The surface this binder covers on the small ribosomal subunit protein uS15, from Apansporoblastina, is mostly helical. Positively charged arginines and a lysine lie across it, mixed with a tyrosine and the greasy side chains of leucine, isoleucine and valine. Facing it is a helical minibinder of 79 residues.

Target sequence: MAKMHSSGKGRSGSVKPYATAFPTWLTKSVDEIKSDVIQMGNKGVPAPDIGTRLRDEYGIGKASDVLGESITRFLQRNGVVPKIPHDLESLVHRANTLRSHLNIYRKDNSAKYRLILVSSRMYRVARYYKRKMRIPGNWKPKLVELNK

Starting binder: DEEEMIMDILFAIEENDEIFEAMVKAADEYNSENPDEEANEAVRDFIMEEFGLSEEDAEEYFYKVVERMQKIAEELENQ

Predicted structure:
């Protein structure tokens, strides 16, 4: 049974040295992508937004295929310092992940329990850093809006 | 402060997926005729070991943590 639609439009990207999920005619080299990620991190772009930008603007579905590690770990190794303390940033990210998840899977009670606990911890950690003057006293987390 | 300790325990439990699921089960079955004693024991042992508490203190905090989780469950049911 011969295929007329060759999956051959999909010449596979099984070339392995850095990241090969994409055609070789990508507009930028791996080294340029790494430099752009570092530059975005130095400008204060959060790691989730960097990942979204890699997907939308550069066509990269998995940042780890190009970077060899998570964006957060890559930035840390290259000396990029986040704008707010990392533990607070992580709690905000976890809260938003849970909020986005619950907007789709409204009956996931385990996620609801986690969201309440993570949010409580986030506000307590934020209060601590406000007292230590590590973040502005008027700082508020940017949270995804919950449906209903 | 007792409230702060309860929340510290809950935060530590939340970081451990196995213990967190045991805690959820303990809270869901607290008033049942057949509570899962293995889940309850796992949570109490975690509290005792992680916070360096005596068996008496760990058991006391276990009940306080269960009550707090039950309040959370009531809030979820009212959403």
């Amino acid at each position: 049974m011969a295929k007329m639609h060759s999956s051959g439009k999909g010449r596979s990207g099984s070339v392995k040295p850095y990241a090969t999920a994409f055609p070789t005619w990508l507009t930028k080299s791996v080294d340029e992508i790494k430099s752009d990620v570092i530059q975005m991190g130095n400008k204060g772009v959060p790691a989730p937004d960097i990942g979204t930008r890699l997907r939308d603007e550069y066509g990269i579905g998995k940042a780890s295929d190009v970077l060899g590690e998570s964006i957060t770990r890559f930035l840390q190794r290259n000396g990029v310092v986040p704008k707010i303390p990392h533990d607070l940033e992580s709690l905000v990210h976890r809260a938003n992940t849970l909020r986005s998840h619950l907007n789709i899977y409204r009956k996931d009670n385990s996620a609801k329990y986690r969201l309440i606990l993570v949010s409580s911890r986030m506000y307590r950690v934020a209060r601590y850093y406000k007292r230590k003057m590590r973040i502005p006293g008027n700082w508020k987390p940017k949270l995804v809006e919950l449906n209903k | 402060d007792e409230e702060e300790m309860i929340m510290d325990i809950l935060f530590a439990i939340e970081e451990n997926d196995e213990i967190f699921e045991a805690m959820v089960k303990a809270a869901d079955e607290y008033n049942s005729e057949n509570p899962d004693e293995e889940a309850n024991e796992a949570v109490r042992d975690f509290i005792m070991e992680e916070f360096g508490l005596s068996e008496e203190d760990a058991e006391e905090y276990f009940y306080k943590v269960v009550e707090r989780m039950q309040k959370i469950a009531e809030e979820l049911e009212n959403q």

Every structure here, and every gain, loss or tie, is computed rather than measured. Each candidate makes replacements in the running best, which at first is the starting binder. Below, residues numbered up to 79 are the binder's, and those above 90 are the target's.

Q: In the binder's first helix, F11 rests on the target's S120, R121 and R124, while E14 forms salt bridges with R94 and R114. In the second, F20 lies against Y113 and R114, and E21 hydrogen-bonds to S110. If F11Y, E14D, F20I and E21Y were made, would binding suffer?

A: Yes, predicted binding would suffer badly. The candidate finds no reliable position on the target, so the contacts cannot tell us which replacement is responsible.

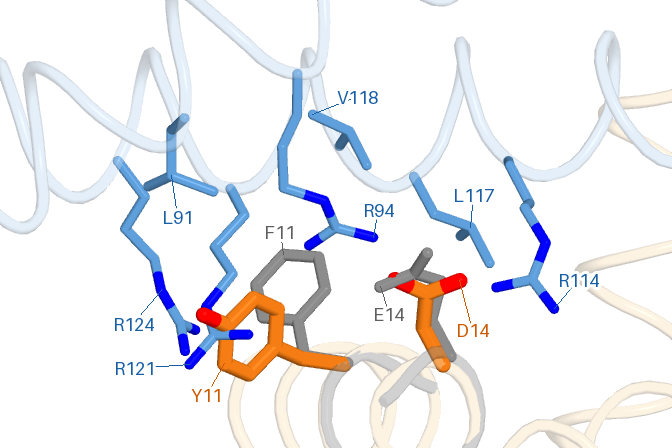
E14D and F11Y laid onto the earlier pose near the target's R94, R114, R121 and R124, with old side chains gray, new ones orange and target residues blue. Only one of the repeated predictions is pictured each time, with dashes for its possible hydrogen bonds; only those that persist from model to model count as bonds in the text.

Q: I72, in the fourth helix, touches Y113 and I116, while E3, A27 and N40 have no lasting contact with the target. In the model, do E3A, A27H, N40S and I72L tighten or loosen the complex?

A: Neither; the modelled complex is about as tight as before, and the starting binder stays. H27 meets Y113 and hydrogen-bonds to it, L72 keeps only I116, and F20 reaches S110. New contacts need not add up to a gain.

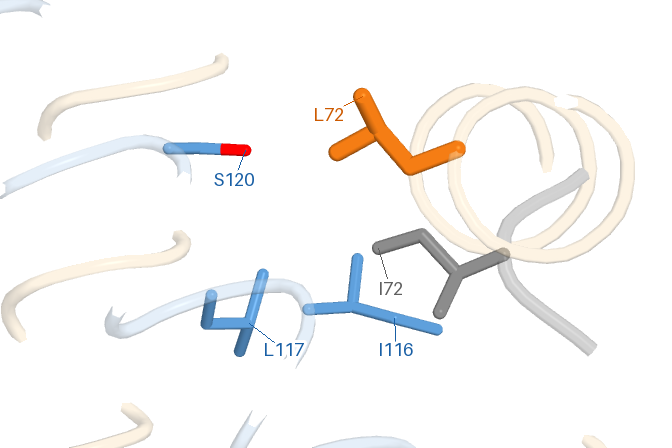
I72L beside the target's I116, L117 and S120, with the old binder laid onto the new pose.

Q: E4 grazes R124, E15 pairs with R121, M69 leans on Y113, and Q79 at the tail has no steady partner. Does the E4T, E15D, M69R, Q79L candidate show enhanced affinity over the running best?

A: No, predicted affinity is greatly diminished, and the binder's placement becomes uncertain. An arginine facing this positive surface may be repelled, and a shorter acid may miss R121, but neither is tested alone.

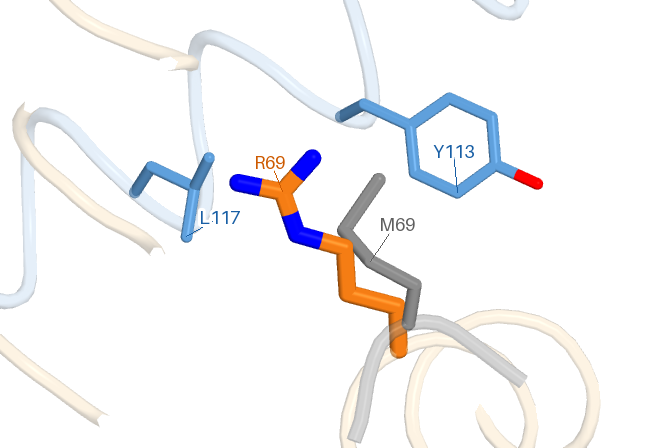
M69R laid onto the earlier pose, near the target's Y113 and L117.

Q: Besides its salt bridges, E14 has a backbone hydrogen bond with R114 and touches L117. A73, in the fourth helix, sits against Y113. Do E14K and A73I do anything to binding at all?

A: Yes, they sharply weaken it in the prediction, leaving no convincing bound arrangement. Putting a positive charge beside R94 and R114 is a plausible cause, though the bulkier I73 may contribute.

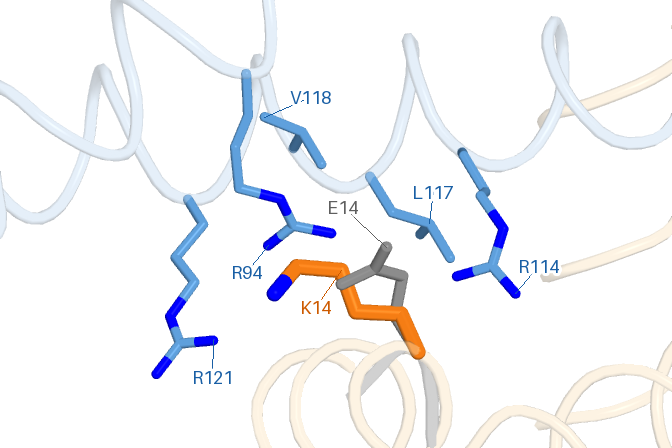
E14K laid onto the earlier pose, among the target's R94, R114, L117 and V118.

Q: F20 sets its ring against Y113 and R114, while Q79 holds nothing on the target. If the F20H, Q79R candidate were made, would it lose grip?

A: Yes, its predicted grip would loosen greatly, with no dependable fit. Histidine may be too polar for this spot, although the added charge at the tail cannot be ruled out.

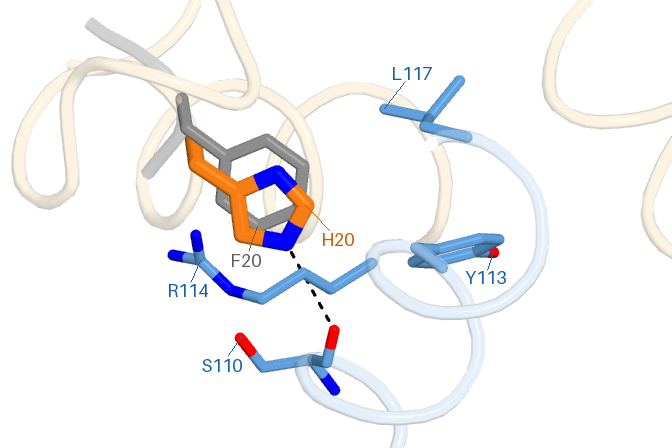
F20H with the target's S110, Y113, R114 and L117.

Q: F20 and I72 both touch Y113, as does the fourth helix's L76, which also meets K112 and I116. If F20Y, I72M and L76Y were made, with Q79T at the free tail, would binding suffer?

A: No, it is predicted to hold roughly steady. Y20 keeps the ring's packing and hydrogen-bonds to the backbone of S110 and R114. M72 touches I116, and Y76 covers K112, I116 and L146. Salt bridges also link E4 to R124 and E77 to K112. Positions 72 and 76 give up Y113, perhaps offsetting these additions, and nothing is carried forward.

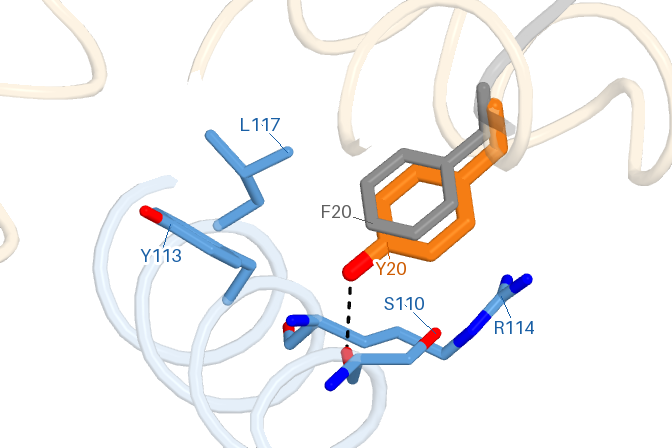
F20Y alongside the target's S110, Y113, R114 and L117.

Q: I72 lies against Y113 and I116. Does the candidate with I72L alone show enhanced affinity over the running best?

A: Yes, computed affinity is enhanced, and I72L is kept. L72 itself touches only I116, but F20 and M69 now reach L117, and V24 reaches S110. Leucine branches farther from the backbone than isoleucine, which may let the neighbouring helices settle more snugly. Its companions in the earlier candidate apparently masked this benefit.

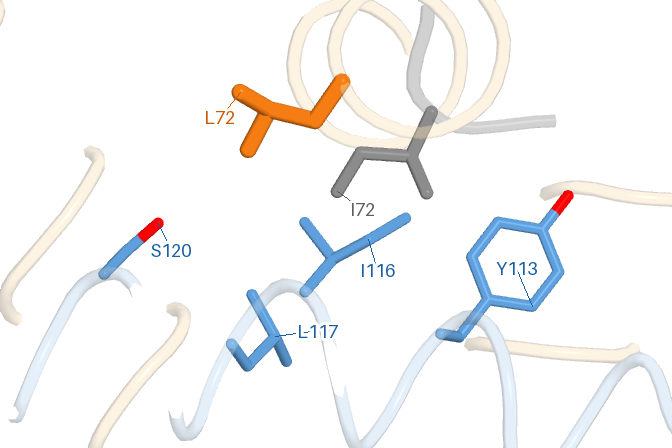
I72L with the target's Y113, I116, L117 and S120.

Q: Farther along the fourth helix, A73 touches Y113, and L76 now rests on K112 and I116. In the model, do A73L and L76Y tighten or loosen the complex?

A: They tighten the modelled complex, and both join the running best. L73 spans K112 and Y113, while Y76 keeps the old leucine's partners. Larger side chains probably bury more surface, including the lysine's hydrocarbon stem, though the credit is shared. The gain comes despite F20 leaving L117 and D28 losing a hydrogen bond to Y113.

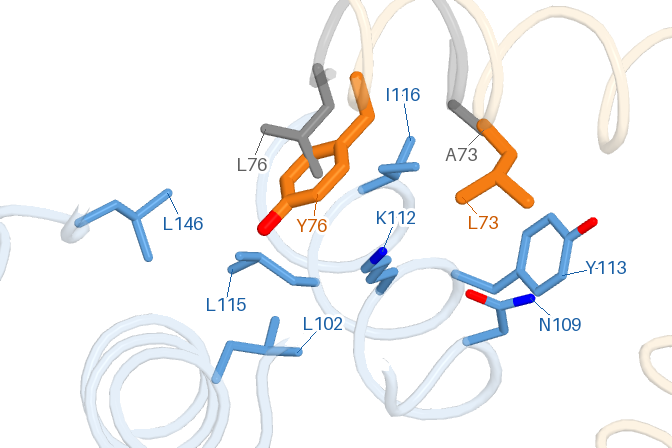
L76Y and A73L near the target's N109, K112, Y113, I116 and L146.

Q: F11 lies across S120, R121 and R124. Does F11I do anything to binding at all?

A: Yes, it greatly weakens predicted binding. I11 still touches the arginines but loses S120. A flat aromatic ring can lie along arginine side chains and attract their charge, which isoleucine probably cannot match.

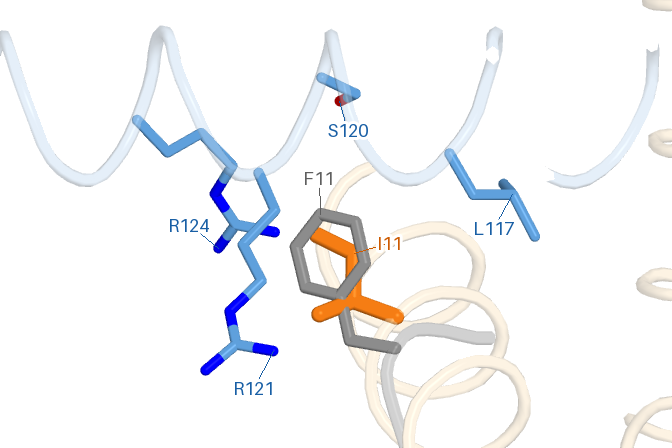
F11I with the target's L117, S120, R121 and R124.

Q: E14 pairs its negative charge with R94 and R114 and leans on L117. If the E14Y candidate were made, would it lose grip on the target?

A: Yes, its modelled grip would be far looser. Y14 hydrogen-bonds to R94 and presses against R94, R114, L117 and V118, but the salt bridges and backbone hydrogen bond disappear. Extra packing seems a poor substitute for an acid here.

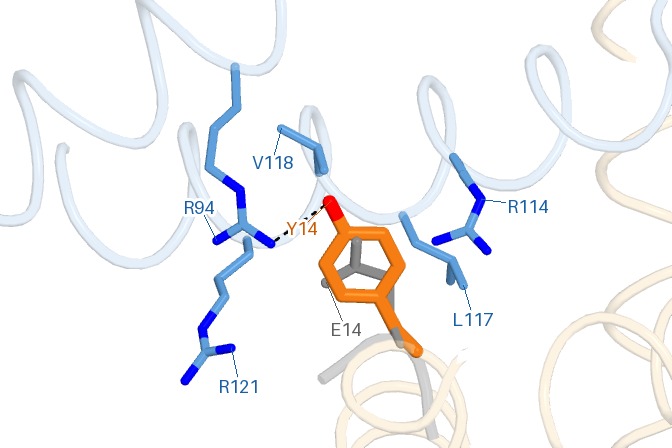
E14Y among the target's R94, R114, L117, V118 and R121.

Q: F20 contacts Y113 and R114, while N40, in the third helix, has no regular target partner. If F20L and N40S were made, would binding suffer?

A: Yes, computed binding would suffer severely. L20 holds on to R114 but not Y113. That loss is a likely explanation in this setting, though N40S is not separated from it.

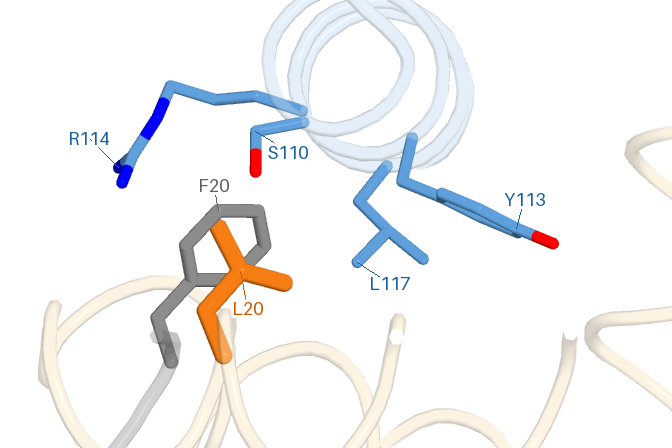
F20L beside the target's S110, Y113, R114 and L117.

Q: F20 sits on Y113 and R114, and E77, in the fourth helix, forms a salt bridge with K112. In the model, do F20Y and E77N tighten or loosen the complex?

A: They loosen the modelled complex. Y20 again keeps its packing and hydrogen-bonds to the backbone of S110 and R114, while N77 offers K112 only a hydrogen bond. Giving up the charge pair may cost more than the tyrosine returns.

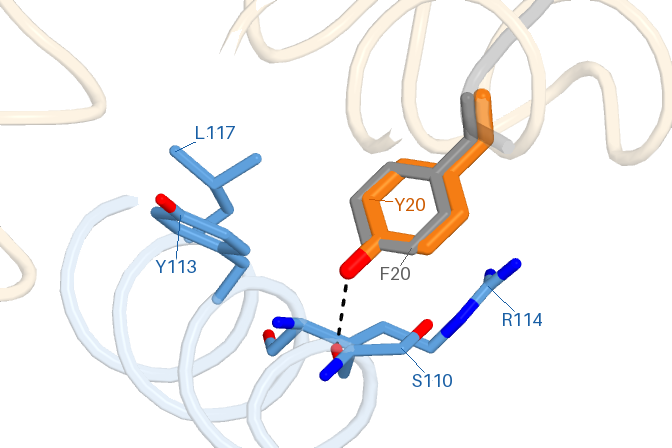
F20Y near the target's S110, Y113, R114 and L117.

Q: Along the second helix, F20 touches Y113 and R114, M23 has no steady target contact, and A27 and D28 just brush Y113. Does the F20L, M23F, A27H, D28L candidate show enhanced affinity over the running best?

A: Yes, predicted affinity is enhanced, and all four replacements are carried forward. L20 touches only R114, but H27 lies against Y113 and hydrogen-bonds to it. L28 meets N109, while F23 has no lasting target contact. Elsewhere, E3 replaces D8 as the salt-bridge partner of R124, M7 reaches R124, E14 reaches V118, and L73 leaves Y113. H27 may supply the hold on Y113 that L20 lacks, but no single replacement can claim the gain.

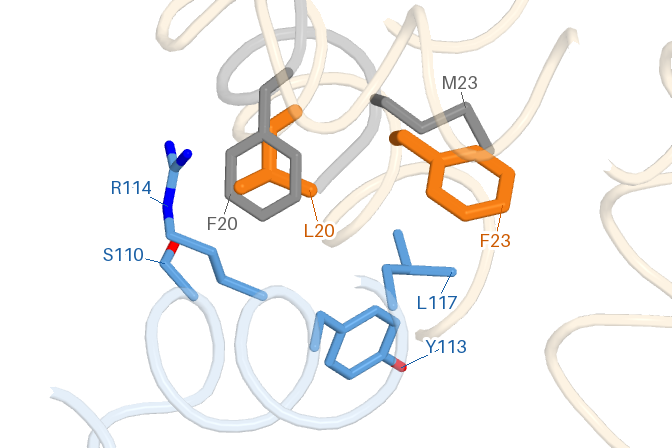
F20L and M23F with the target's S110, Y113, R114 and L117.

Q: The new L28 rests against N109. Does L28G do anything to binding at all?

A: Not really; the prediction is about neutral, and L28 stays. G28 loses N109 and only skims Y113, suggesting that the leucine's contact adds little.

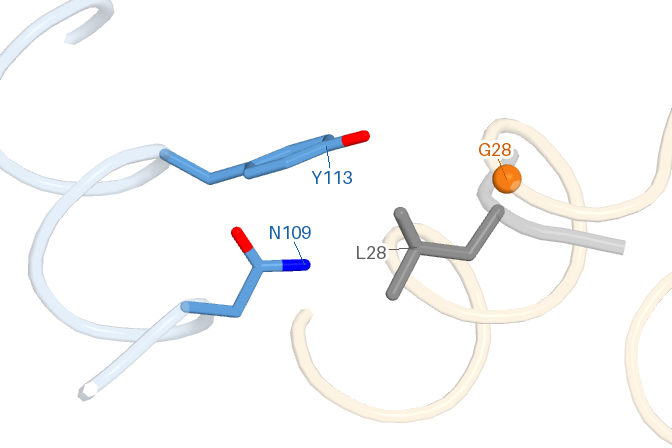
L28G near the target's N109 and Y113.

Q: L10, in the first helix, touches L117, and E77 pairs with K112. If the L10K, E77Y candidate were made, would it lose grip?

A: Yes, its expected grip would loosen drastically, and the model cannot place it reliably. Lysine brings charge to a greasy contact and tyrosine removes a charge pair, so either or both could be responsible.

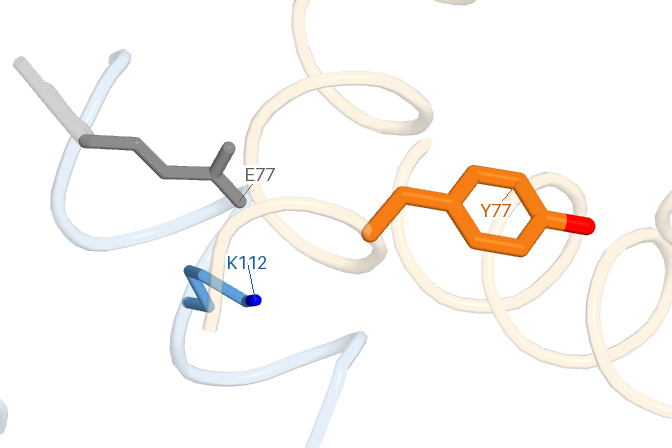
E77Y laid onto the earlier pose, beside the target's K112.

Q: L10 meets L117, D17 in the second helix forms a salt bridge with R114, L20 touches that same arginine, and Y76 now covers K112, I116 and L146. If L10V, D17N, L20V and Y76R were made, would binding suffer?

A: Yes, predicted binding would suffer heavily, with no trustworthy structure for the complex. Smaller hydrophobic side chains and a more positive binder both seem ill suited to this surface, but their effects cannot be untangled.

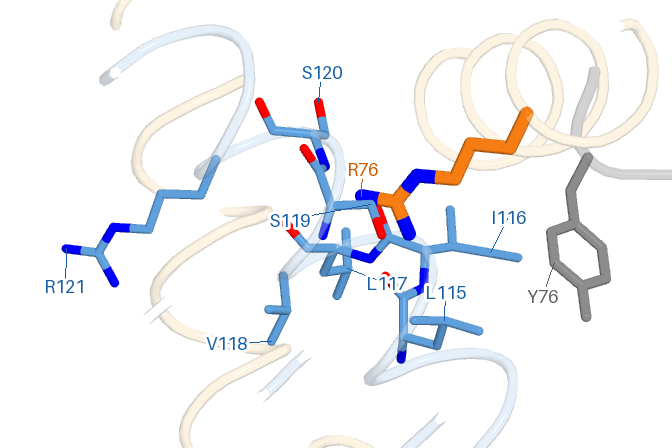
Y76R laid onto the earlier pose, with target residues L115 through R121.

Q: L20 rests on R114, and H27 both touches and hydrogen-bonds to Y113. In the model, do L20Y and H27F tighten or loosen the complex?

A: Neither; modelled binding is essentially unchanged, so the running best stands. F27 keeps the packing on Y113 without the hydrogen bond. Y20 touches R114 and hydrogen-bonds to the backbone of S110 and R114, while L28 and L73 reach Y113. Gains and losses may cancel.

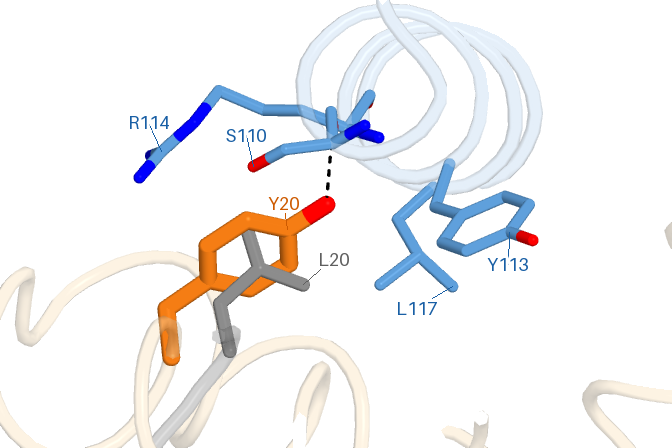
L20Y with the target's S110, Y113, R114 and L117.

Q: H27 holds Y113 through its ring and a hydrogen bond. Does the H27Y candidate show enhanced affinity over the running best?

A: No, computed affinity is much diminished. Y27 still touches Y113, but the hydrogen bond is gone. F27 also lacks that bond and is tolerated alongside L20Y, so perhaps Y20 compensates there, or tyrosine's hydroxyl fits poorly here. The contacts do not settle it.

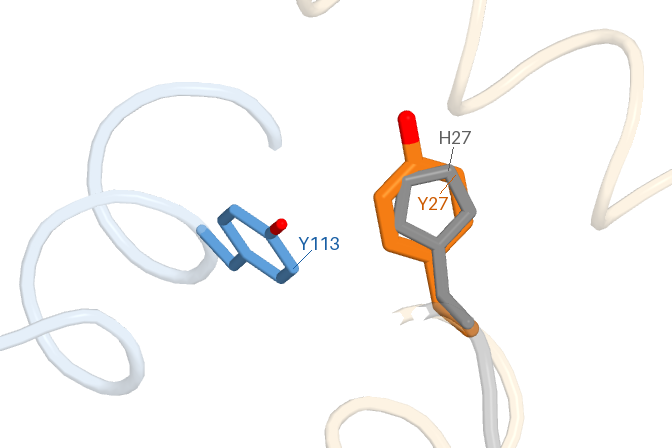
H27Y beside the target's Y113.

The best design overall carries F20L, M23F, A27H, D28L, I72L, A73L and L76Y. It is predicted to bind far better than the starting binder, with a confidently modelled interface.

Final binder: DEEEMIMDILFAIEENDEILEAFVKAHLEYNSENPDEEANEAVRDFIMEEFGLSEEDAEEYFYKVVERMQKLLEEYENQ

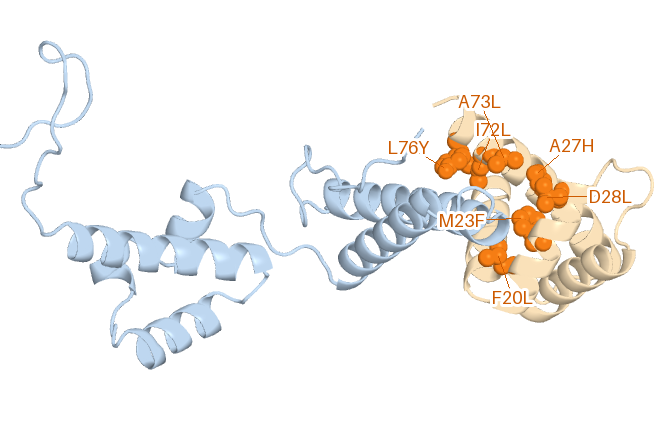
The whole final complex, with the target pale blue, the binder pale orange and side chains that differ from the start as orange spheres.

So what does this target want? The predictions favor acids facing its positive charges, most clearly the binder's E14 between the target's R94 and R114. Around it, E3 pairs with R124, E15 with R121, D17 with R114 and E77 with K112. They also favor phenylalanine at binder position 11, lying over S120, R121 and R124.

On the target's greasy patch, the favored design keeps L10 and M69 against L117, uses leucine at 72 against I116, and sets the larger pair L73 and Y76 against K112. It also gives the target's Y113 a ring from the second helix. Leucine at 20 fares well only in designs that include F23 and H27, while the side chain at 28 appears dispensable.

The predictions argue against trading E14 or H27 for tyrosine alone, or F11 for isoleucine. They also discourage added positive charge: every candidate with a new lysine or arginine is predicted to bind far worse, although each carries other replacements too.